Fitting a minibinder to a bacterial HTH domain

How can a small protein grip a surface that mixes greasy side chains, charges and exposed backbone? Covering hydrocarbon is generally favorable, but polar groups stripped of water need new partners. That is the problem posed by our target, an HTH domain-containing protein from Gammaproteobacteria, whose site spans a helix, several strands and their loops.

The target: MANPPARIPTEIREIADAISGGKVKNAKMEWKDDGSMIFSADSPDGTARITMQKHEFAGIRREERIDISKPKDKTERLERVKILRQQGKTQTEISHYTMTSQKTVSNDIRELKEQGLLDE

The starting binder, of 80 residues: RKRTLDLEDLAEFLNVLYEEIKEILKYTDDEKEAYRKLRERVREKYVKALGVDEEEFDKIFDFLLKPFIKLYAFIFGENQ

Predicted structure:
């Protein structure tokens, strides 16, 4: 059973070494004046993304963990893009939730409209 | 106004956390005391550099440290 004080330095060092050694990609934290905070990181092979978000306002604290997998093929990607767009997500948000470039998302939206699958 | 820490910033931040907590644990076994001292030392180093006030820093610090177990499992595939 691990001793909590000894474990904290080990975990911190290992995470720092992993980030420096390329064991995660695209690690980023952002915060805004409205109290929102977001952290995300990608697996080194680019197939998985973890996102952790916090927003605290008016005595309400909302925290989310969003695990994202890269779509396996174009069919899965187009379906996810369609669903997210129908939910009112921006192209930037769709890019994040699909692990796909904004350019590709823009092209996907155009293709979906041409196929009659989005009413925009 | 949006503020960010990218990959290099996060690695440096965690390295500073490591060096400070390692030094603190030379003088105390108490996890709560160690955490309090760690927060204070890192705040002194980073409030000016990040351009945030102490309350905003404390929120950033707590947000990053709370998910470390989850981040550790994501990186290494271990369950705590």
């Amino acid at each position: 059973m691990a001793n909590p004080p000894a474990r904290i330095p080990t975990e911190i060092r290992e995470i720092a070494d992993a980030i420096s050694g390329g064991k995660v990609k695209n690690a980023k934290m952002e915060w805004k004046d409205d109290g929102s905070m977001i952290f995300s990181a990608d697996s080194p092979d680019g197939t998985a993304r973890i996102t952790m978000q916090k927003h605290e306002f008016a005595g309400i604290r909302r925290e989310e963990r969003i695990d994202i997998s890269k779509p396996k093929d174009k069919t899965e990607r187009l379906e996810r893009v369609k669903i997210l767009r129908q939910q009112g997500k921006t192209q930037t948000e769709i890019s994040h939730y699909t692990m796909t470039s904004q350019k590709t998302v823009s092209n996907d939206i155009r293709e979906l409209k041409e196929q009659g699958l989005l009413d925009e | 106004r949006k503020r960010t820490l990218d990959l290099e910033d996060l690695a440096e931040f965690l390295n500073v956390l490591y060096e400070e907590i390692k030094e603190i644990l030379k003088y105390t076994d108490d996890e709560k005391e160690a955490y309090r001292k760690l927060r204070e030392r890192v705040r002194e180093k980073y409030v000016k550099a990040l351009g945030v006030d102490e309350e905003e820093f404390d929120k950033i610090f707590d947000f990053l440290l709370k998910p470390f177990i989850k981040l550790y499992a994501f990186i290494f595939g271990e369950n705590q």

All structures and outcomes here are model predictions, and experiments might show otherwise. Each mutant carries replacements in the template, the best binder so far, which changes only when a mutant beats it.

Problem. Binder Ile75 rests on target Ile15, Ala18 and Val24, while Gln80 has no steady partner. How does binding shift, if at all, with Ile75Val and Gln80Tyr?

Solution. Predicted binding hardly shifts, so the template stays. Val75 keeps only target Val24, and Tyr80 finds no partner. A little trimming here seems tolerable.

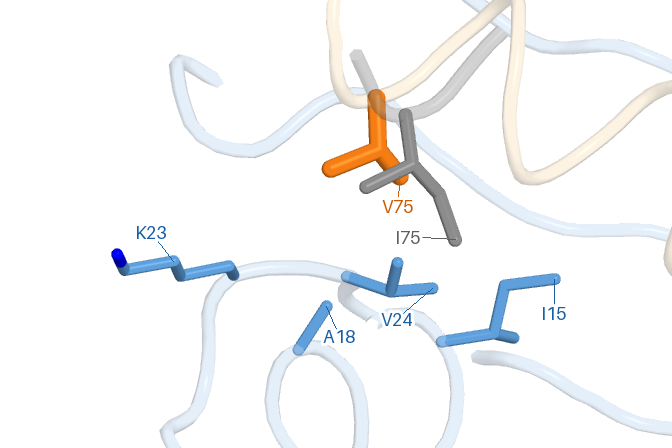
Ile75Val beside target Ile15, Ala18 and Val24, with the old side chain gray, the new one orange and target residues blue. Here and below, any dashes link polar atoms that lie close in one sampled model; the text follows the consensus of the predictions, so the two can differ.

Problem. Ile60 touches target Met29 and Trp31. Tyr72 lies against target Glu11, Glu14 and Ile15, hydrogen bonding to Glu14. Do Ile60Leu and Tyr72Leu help or harm?

Solution. They harm predicted binding, and the mutant cannot be placed reliably. Leucine lacks tyrosine's hydroxyl, which may matter, but either replacement could be responsible.

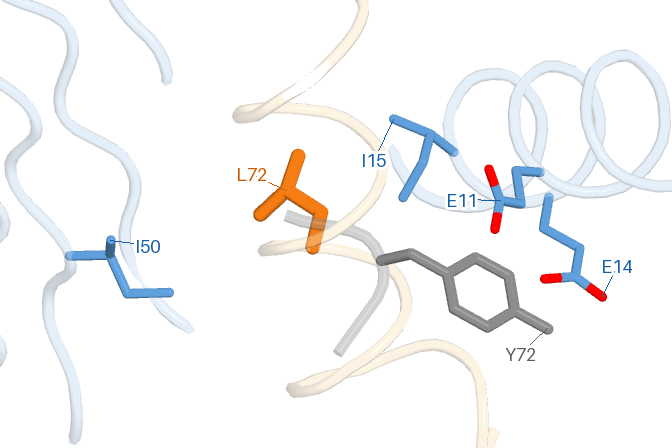
Tyr72Leu near target Glu11, Glu14 and Ile15.

Problem. Phe63 covers target Met29, Met37, Ile38, Phe39 and Lys54, and Leu71 meets target Ile15 and Phe39. Is the Phe63Ile, Leu71Trp mutant a better binder than the template?

Solution. No, it is predicted to be far poorer, with no dependable pose. Isoleucine may underfill a broad patch, while tryptophan may crowd a narrower space.

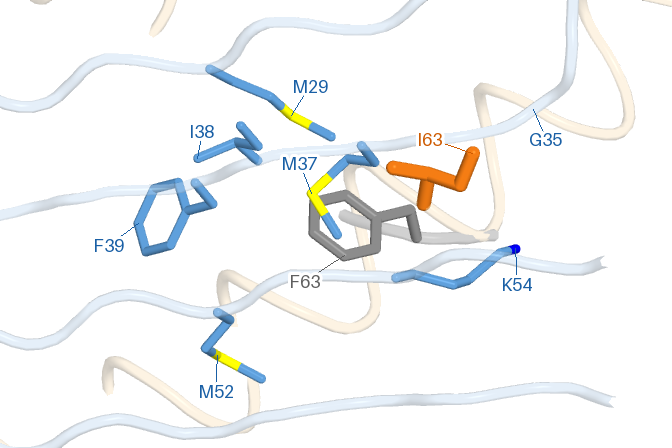
Phe63Ile among target Met29, Met37, Phe39 and Lys54.

Problem. Leu17 touches target Ile12, and Gln80 has no lasting contact. Which way do Leu17Asn and Gln80Ala move binding?

Solution. Downward, in the prediction, and the pose is uncertain. The likelier cause is position 17, where a polar amide replaces hydrocarbon beside a greasy partner.

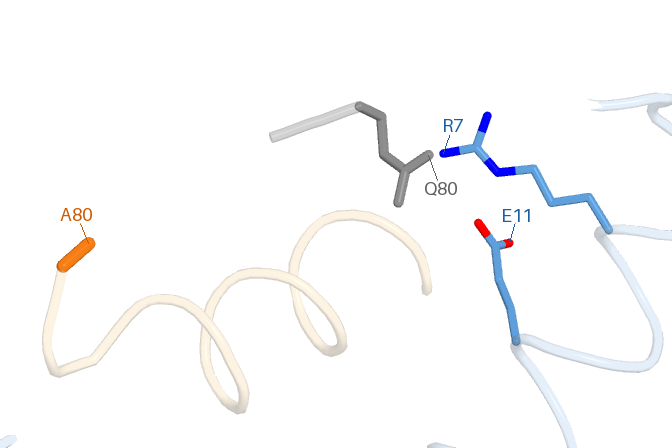
Gln80Ala with target Arg7 and Glu11, the mutant overlaid on the template's pose.

Problem. Arg1 grazes target Trp31, Lys32 and Asp33. Phe63 covers its patch on the target's strands, Leu64 touches target Met29, and Phe76 meets target Glu14 and Ala18. Do Arg1Glu, Phe63Met, Leu64His and Phe76Met help or harm?

Solution. The modelled effect is harmful, and no convincing pose emerges. Two lost phenyl rings, a more polar position 64 and a reversed charge are all possible causes.

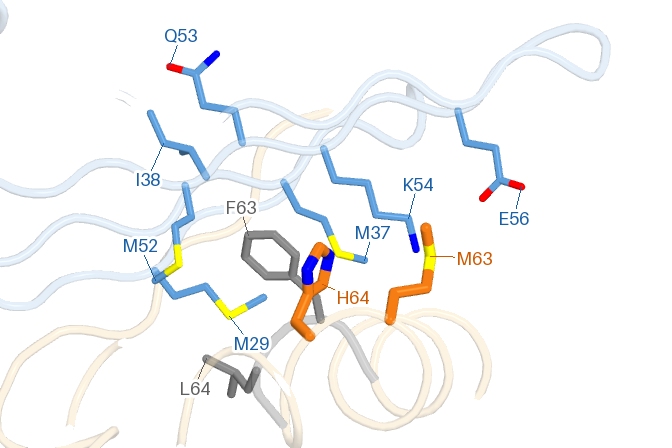
Phe63Met and Leu64His near target Met29, Met37 and Met52, overlaid on the template's pose.

Problem. Leu5 pairs its backbone with target Met29 and nestles against Met29 and Trp31. Asn15 just brushes target Ala16. Do Leu5Met and Asn15Tyr make a better binder?

Solution. Yes, it is predicted to be better, and it becomes the template. Met5 keeps leucine's contacts, while Tyr15 leans on target Ala16 and hydrogen bonds to Asp17. Tyrosine's longer reach plausibly explains the gain, though it is not tested alone.

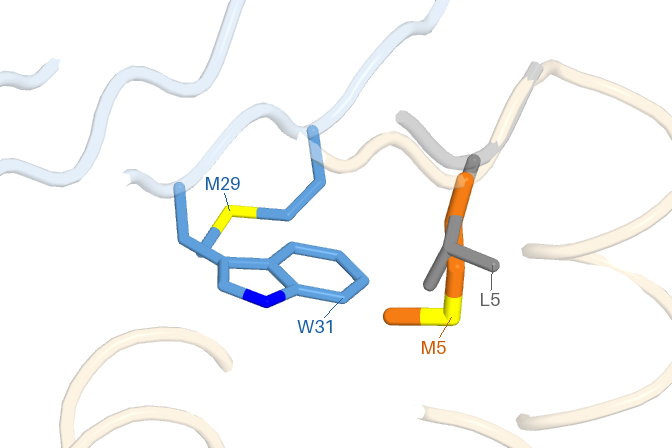
Leu5Met beside target Met29 and Trp31.

Problem. Lys2 forms a salt bridge with target Glu30, and Arg3 pairs its backbone with target Trp31. Leu17 touches target Ile12, and Leu25 target Pro5 and Pro9. What happens to binding with Lys2Ile, Arg3His, Leu17Tyr and Leu25Ile?

Solution. Predicted binding falls sharply, leaving no trustworthy pose. Removing two positive charges near target Glu30 and Asp33 could contribute, but we cannot separate the replacements.

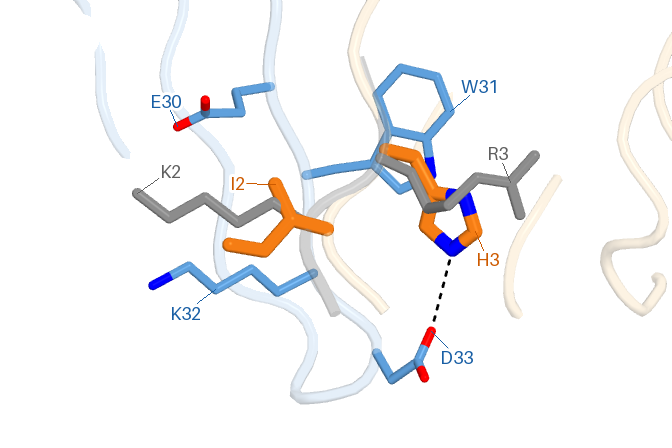
Lys2Ile and Arg3His along target Glu30, Trp31, Lys32 and Asp33.

Problem. Leu7 touches target Ile19, Lys25 and Ala27, with a backbone hydrogen bond to Ala27. Phe68 skims target Ile15. Are Leu7Gln and Phe68Leu a help or a harm?

Solution. A help, by prediction, and both enter the template. Gln7 keeps the backbone pairing and adds hydrogen bonds to the backbone of target Ile19, Val24, Asn26 and Ala27. Leu68 settles against target Ile15. Glutamine's amide both donates and accepts hydrogen bonds, so it probably satisfies a loop that leucine could only cover.

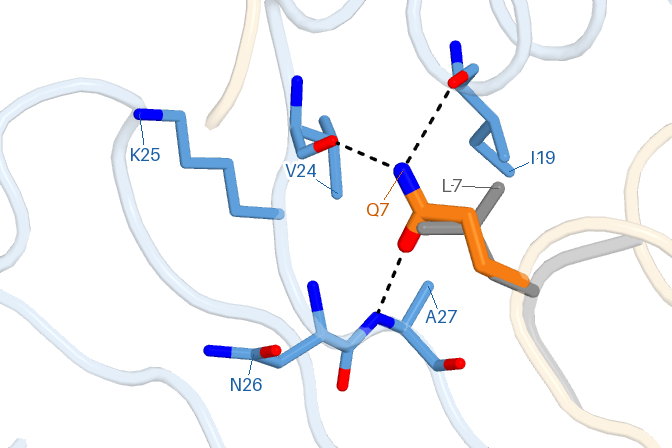
Leu7Gln beside target Ile19, Val24, Asn26 and Ala27.

Problem. Lys66 makes a salt bridge with target Glu63, and Lys70 lies on target Met52. Does the Lys66Leu, Lys70Glu mutant outdo the template?

Solution. Yes, it is expected to bind better, and both replacements are kept. Leu66 gives up the bridge to cover target Met52, while Glu70 still touches Met52 and pairs with target Arg65. Extra greasy contact and a matched charge apparently outweigh the loss.

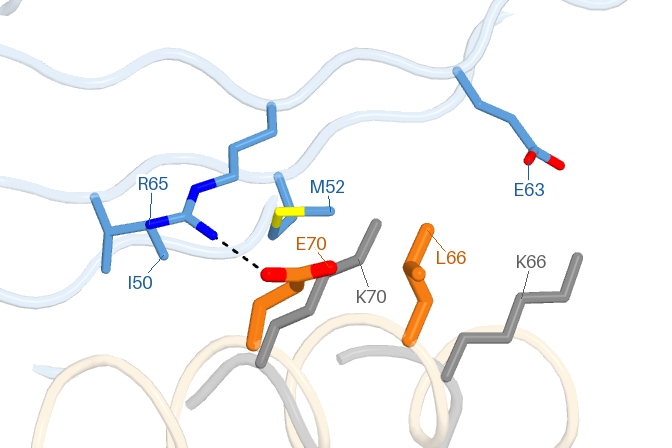
Lys66Leu and Lys70Glu near target Met52, Glu63 and Arg65.

Problem. Leu10 touches target Ala27 and Lys28, and Leu14 target Ile12, Ile15 and Ala16. How does binding respond to Leu10Val and Leu14Phe?

Solution. Computed binding shifts downward. Val10 trades its partners for target Phe39, and Phe14 adds target Ile19. The ring may be too bulky, or valine too short; a longer reach alone guarantees nothing.

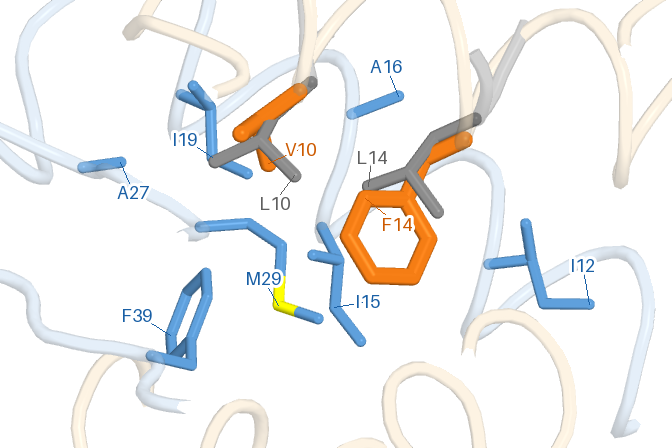
Leu10Val and Leu14Phe near target Ile12, Ile15, Ile19 and Phe39.

Problem. Arg3 pairs with the backbone of target Trp31 and forms a salt bridge with Asp33. Ile60 touches target Trp31 and Met37. Do Arg3Gln and Ile60Val help or harm?

Solution. They are predicted to harm. Gln3 preserves the backbone pairing but offers target Asp33 only a neutral hydrogen bond, and Val60 swaps target Met37 for Met29. Lost charge attraction is a reasonable suspect, as is the smaller valine.

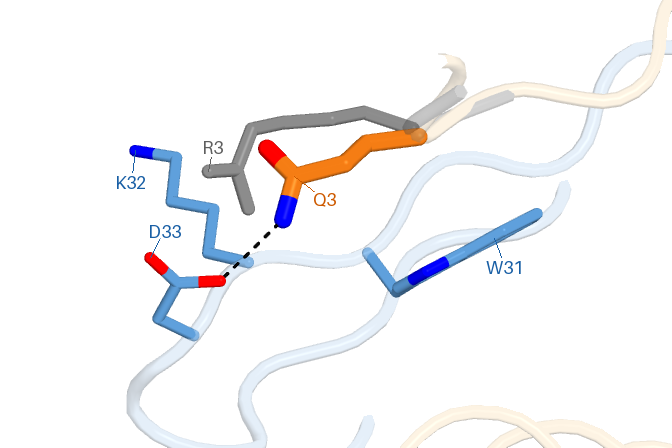
Arg3Gln beside target Trp31 and Asp33.

Problem. Tyr18 touches target Pro9 and Arg13. Phe63 now spans target Met29, Met37, Met52, Gln53 and Lys54. Do Tyr18Phe and Phe63Met give a better binder?

Solution. No, the prediction is a poorer one. Phe18 keeps both partners, but Met63 loses target Met29, Met52 and Gln53 while picking up Gly35. A slender chain probably cannot cover what the flat ring does.

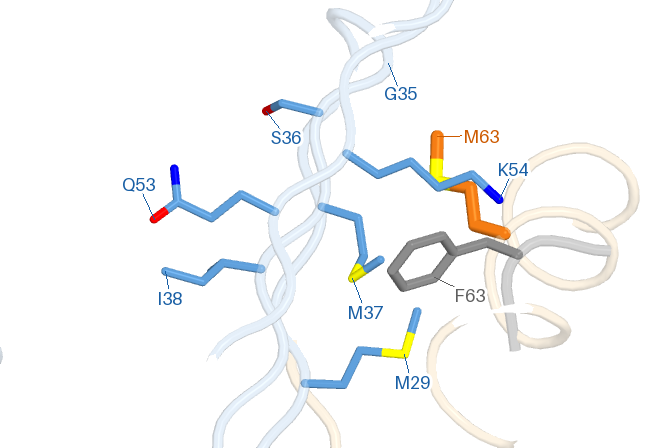
Phe63Met near target Met29, Gly35, Met37 and Lys54.

Problem. Leu50 rests on target Trp31, and Leu66 on target Met52. Where does binding go with Leu50Asn and Leu66Glu?

Solution. Steeply downward, in the model. Asn50 has no steady partner, and Glu66 leaves target Met52 and sits near target Glu63. Two greasy contacts vanish and like charges meet, which likely compounds the damage.

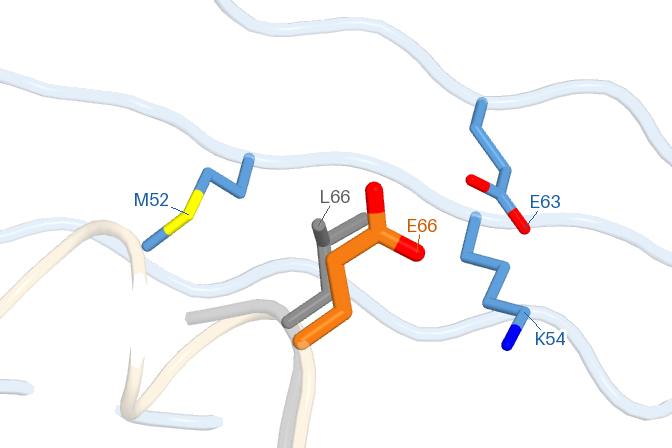
Leu66Glu near target Met52 and Glu63.

Problem. Leu17 touches target Ile12, Glu70 pairs with target Arg65, and Leu71 meets target Ile15 and Phe39. Phe74 lies across target Val24, Asp42, Ser43, Ala48 and Ile50. Do Leu17Tyr, Glu70Ser, Leu71Glu and Phe74Val help or harm?

Solution. They harm predicted binding greatly, and the binder shifts position. Ser70 and Val74 lose steady contact, and Tyr17 only grazes target Ile12. Glu71 takes over the bridge to target Arg65, but that seemingly cannot repay the lost packing.

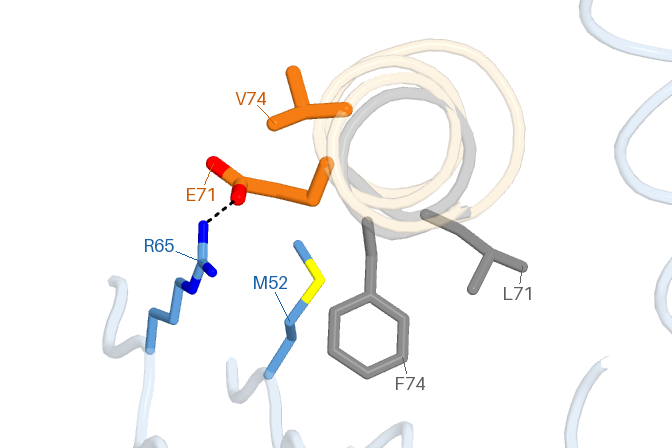
Leu71Glu and Phe74Val with target Met52 and Arg65, the template overlaid on the mutant's pose.

Problem. Ile21 touches target Pro9, Leu25 target Pro5 and Pro9, and Leu50 target Trp31, while Phe63 covers its usual patch. Is the Ile21Val, Leu25Phe, Leu50Tyr, Phe63Met mutant the better binder?

Solution. No, it is computed to be much poorer. Val21 and Phe25 still reach target Pro9, but Tyr50 loses target Trp31, and Met63 again lets go of target Met29, Met52 and Gln53. These losses echo earlier mutants, pointing toward positions 50 and 63.

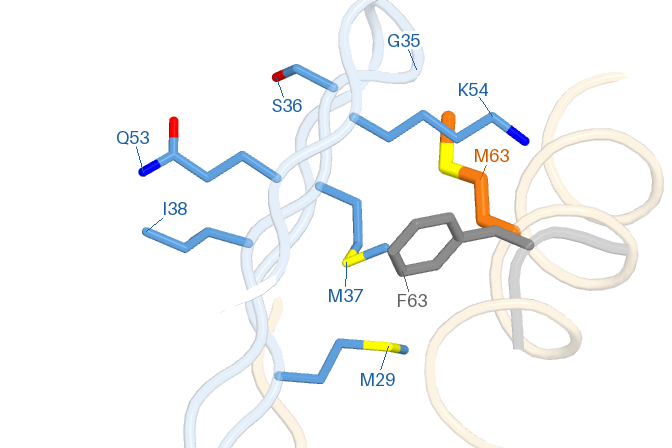
Phe63Met beside target Gly35, Met37, Gln53 and Lys54.

Problem. Leu14 touches target Ile12, Ile15 and Ala16, Ile21 target Pro9, and Pro67 target Phe39 and Met52. Glu19 has no steady partner. How does binding shift with Leu14Ala, Glu19Asp, Ile21Ala and Pro67Ile?

Solution. It shifts upward in the prediction, and all four join the template. Ile67 adds target Met29 to proline's partners and restores a backbone NH, which may steady its helix. Ala14 keeps only target Ala16, Ala21 brushes target Ile12, and Asp19 stays unengaged. Binder Ala11 now reaches target Ser20, so less bulk may let the helices settle together, though no replacement earns sole credit.

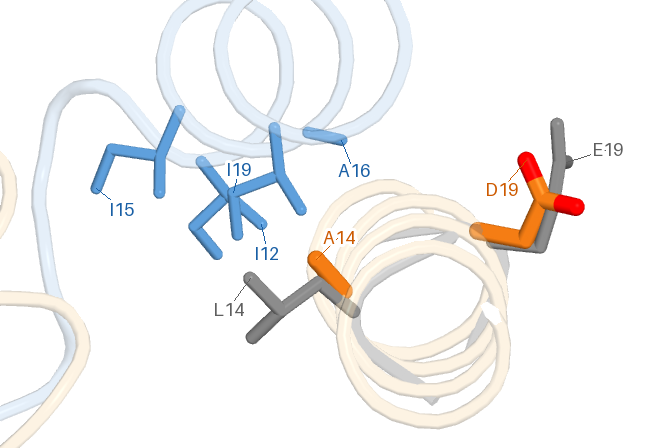
Leu14Ala and Glu19Asp with target Ile12, Ile15, Ala16 and Ile19.

Problem. Arg3 holds target Trp31 by the backbone and Asp33 by charge, and Tyr18 touches target Ile12 and Arg13. Do Arg3Lys and Tyr18Ala help or harm?

Solution. Neither, really: predicted binding is on par, and the template stands. Lys3 preserves both interactions and Ala18 both partners, although binder Arg1 loses its bridge to target Asp33. Lysine's charge seems sufficient, and the ring at 18 dispensable.

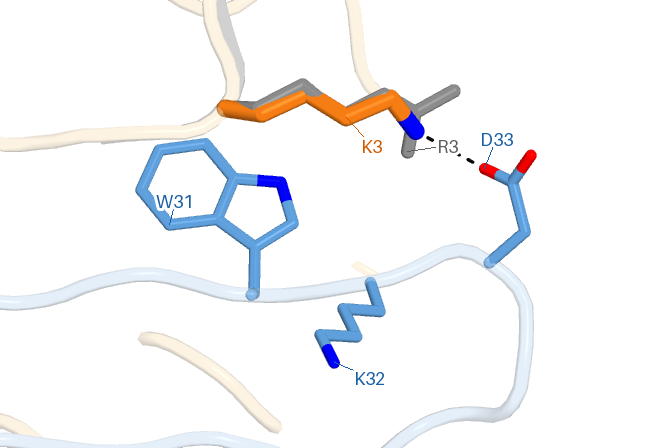
Arg3Lys beside target Trp31 and Asp33.

The best design overall is therefore the template completed by Leu14Ala, Glu19Asp, Ile21Ala and Pro67Ile. It also carries Leu5Met, Asn15Tyr, Leu7Gln, Phe68Leu, Lys66Leu and Lys70Glu, and is predicted to bind far better than the start, with a confidently modelled interface.

Its sequence: RKRTMDQEDLAEFAYVLYDEAKEILKYTDDEKEAYRKLRERVREKYVKALGVDEEEFDKIFDFLLLILIELYAFIFGENQ

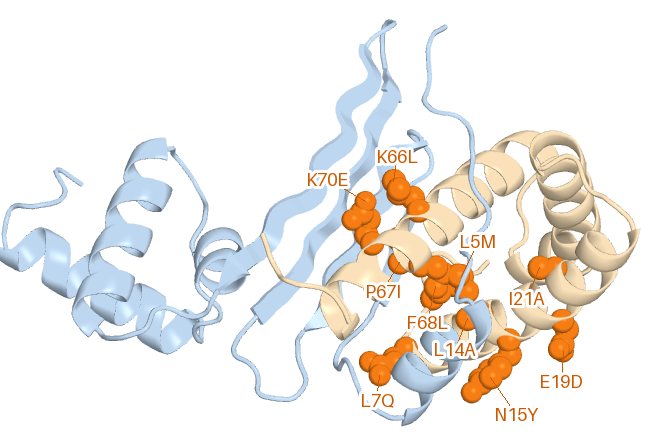
The final complex, with the target pale blue, the binder pale orange and side chains that differ from the start as orange spheres.

What does this target want? The predictions favor hydrophobic cover for its strands: binder Phe63 and Ile67 over target Met29, Phe39 and Met52, supported by Leu66 and Leu71, with Leu50 and Ile60 on target Trp31 and Phe74 around target Ala48 and Ile50. Against the target's helix, they favor leucine at binder 17 and 68 and a small residue at 14.

They also favor precise polar partners: backbone pairing at binder 3 and 5, Gln7 for the target's loop backbone, Tyr15 for target Asp17, a positive residue at 3 for target Asp33, and Glu70 for target Arg65. Since replacements always come in groups, these preferences are inferences. The predictions argue against giving up the rings at binder 63 and 74, making 17, 50 or 71 polar, or placing an acid at 66 beside target Glu63.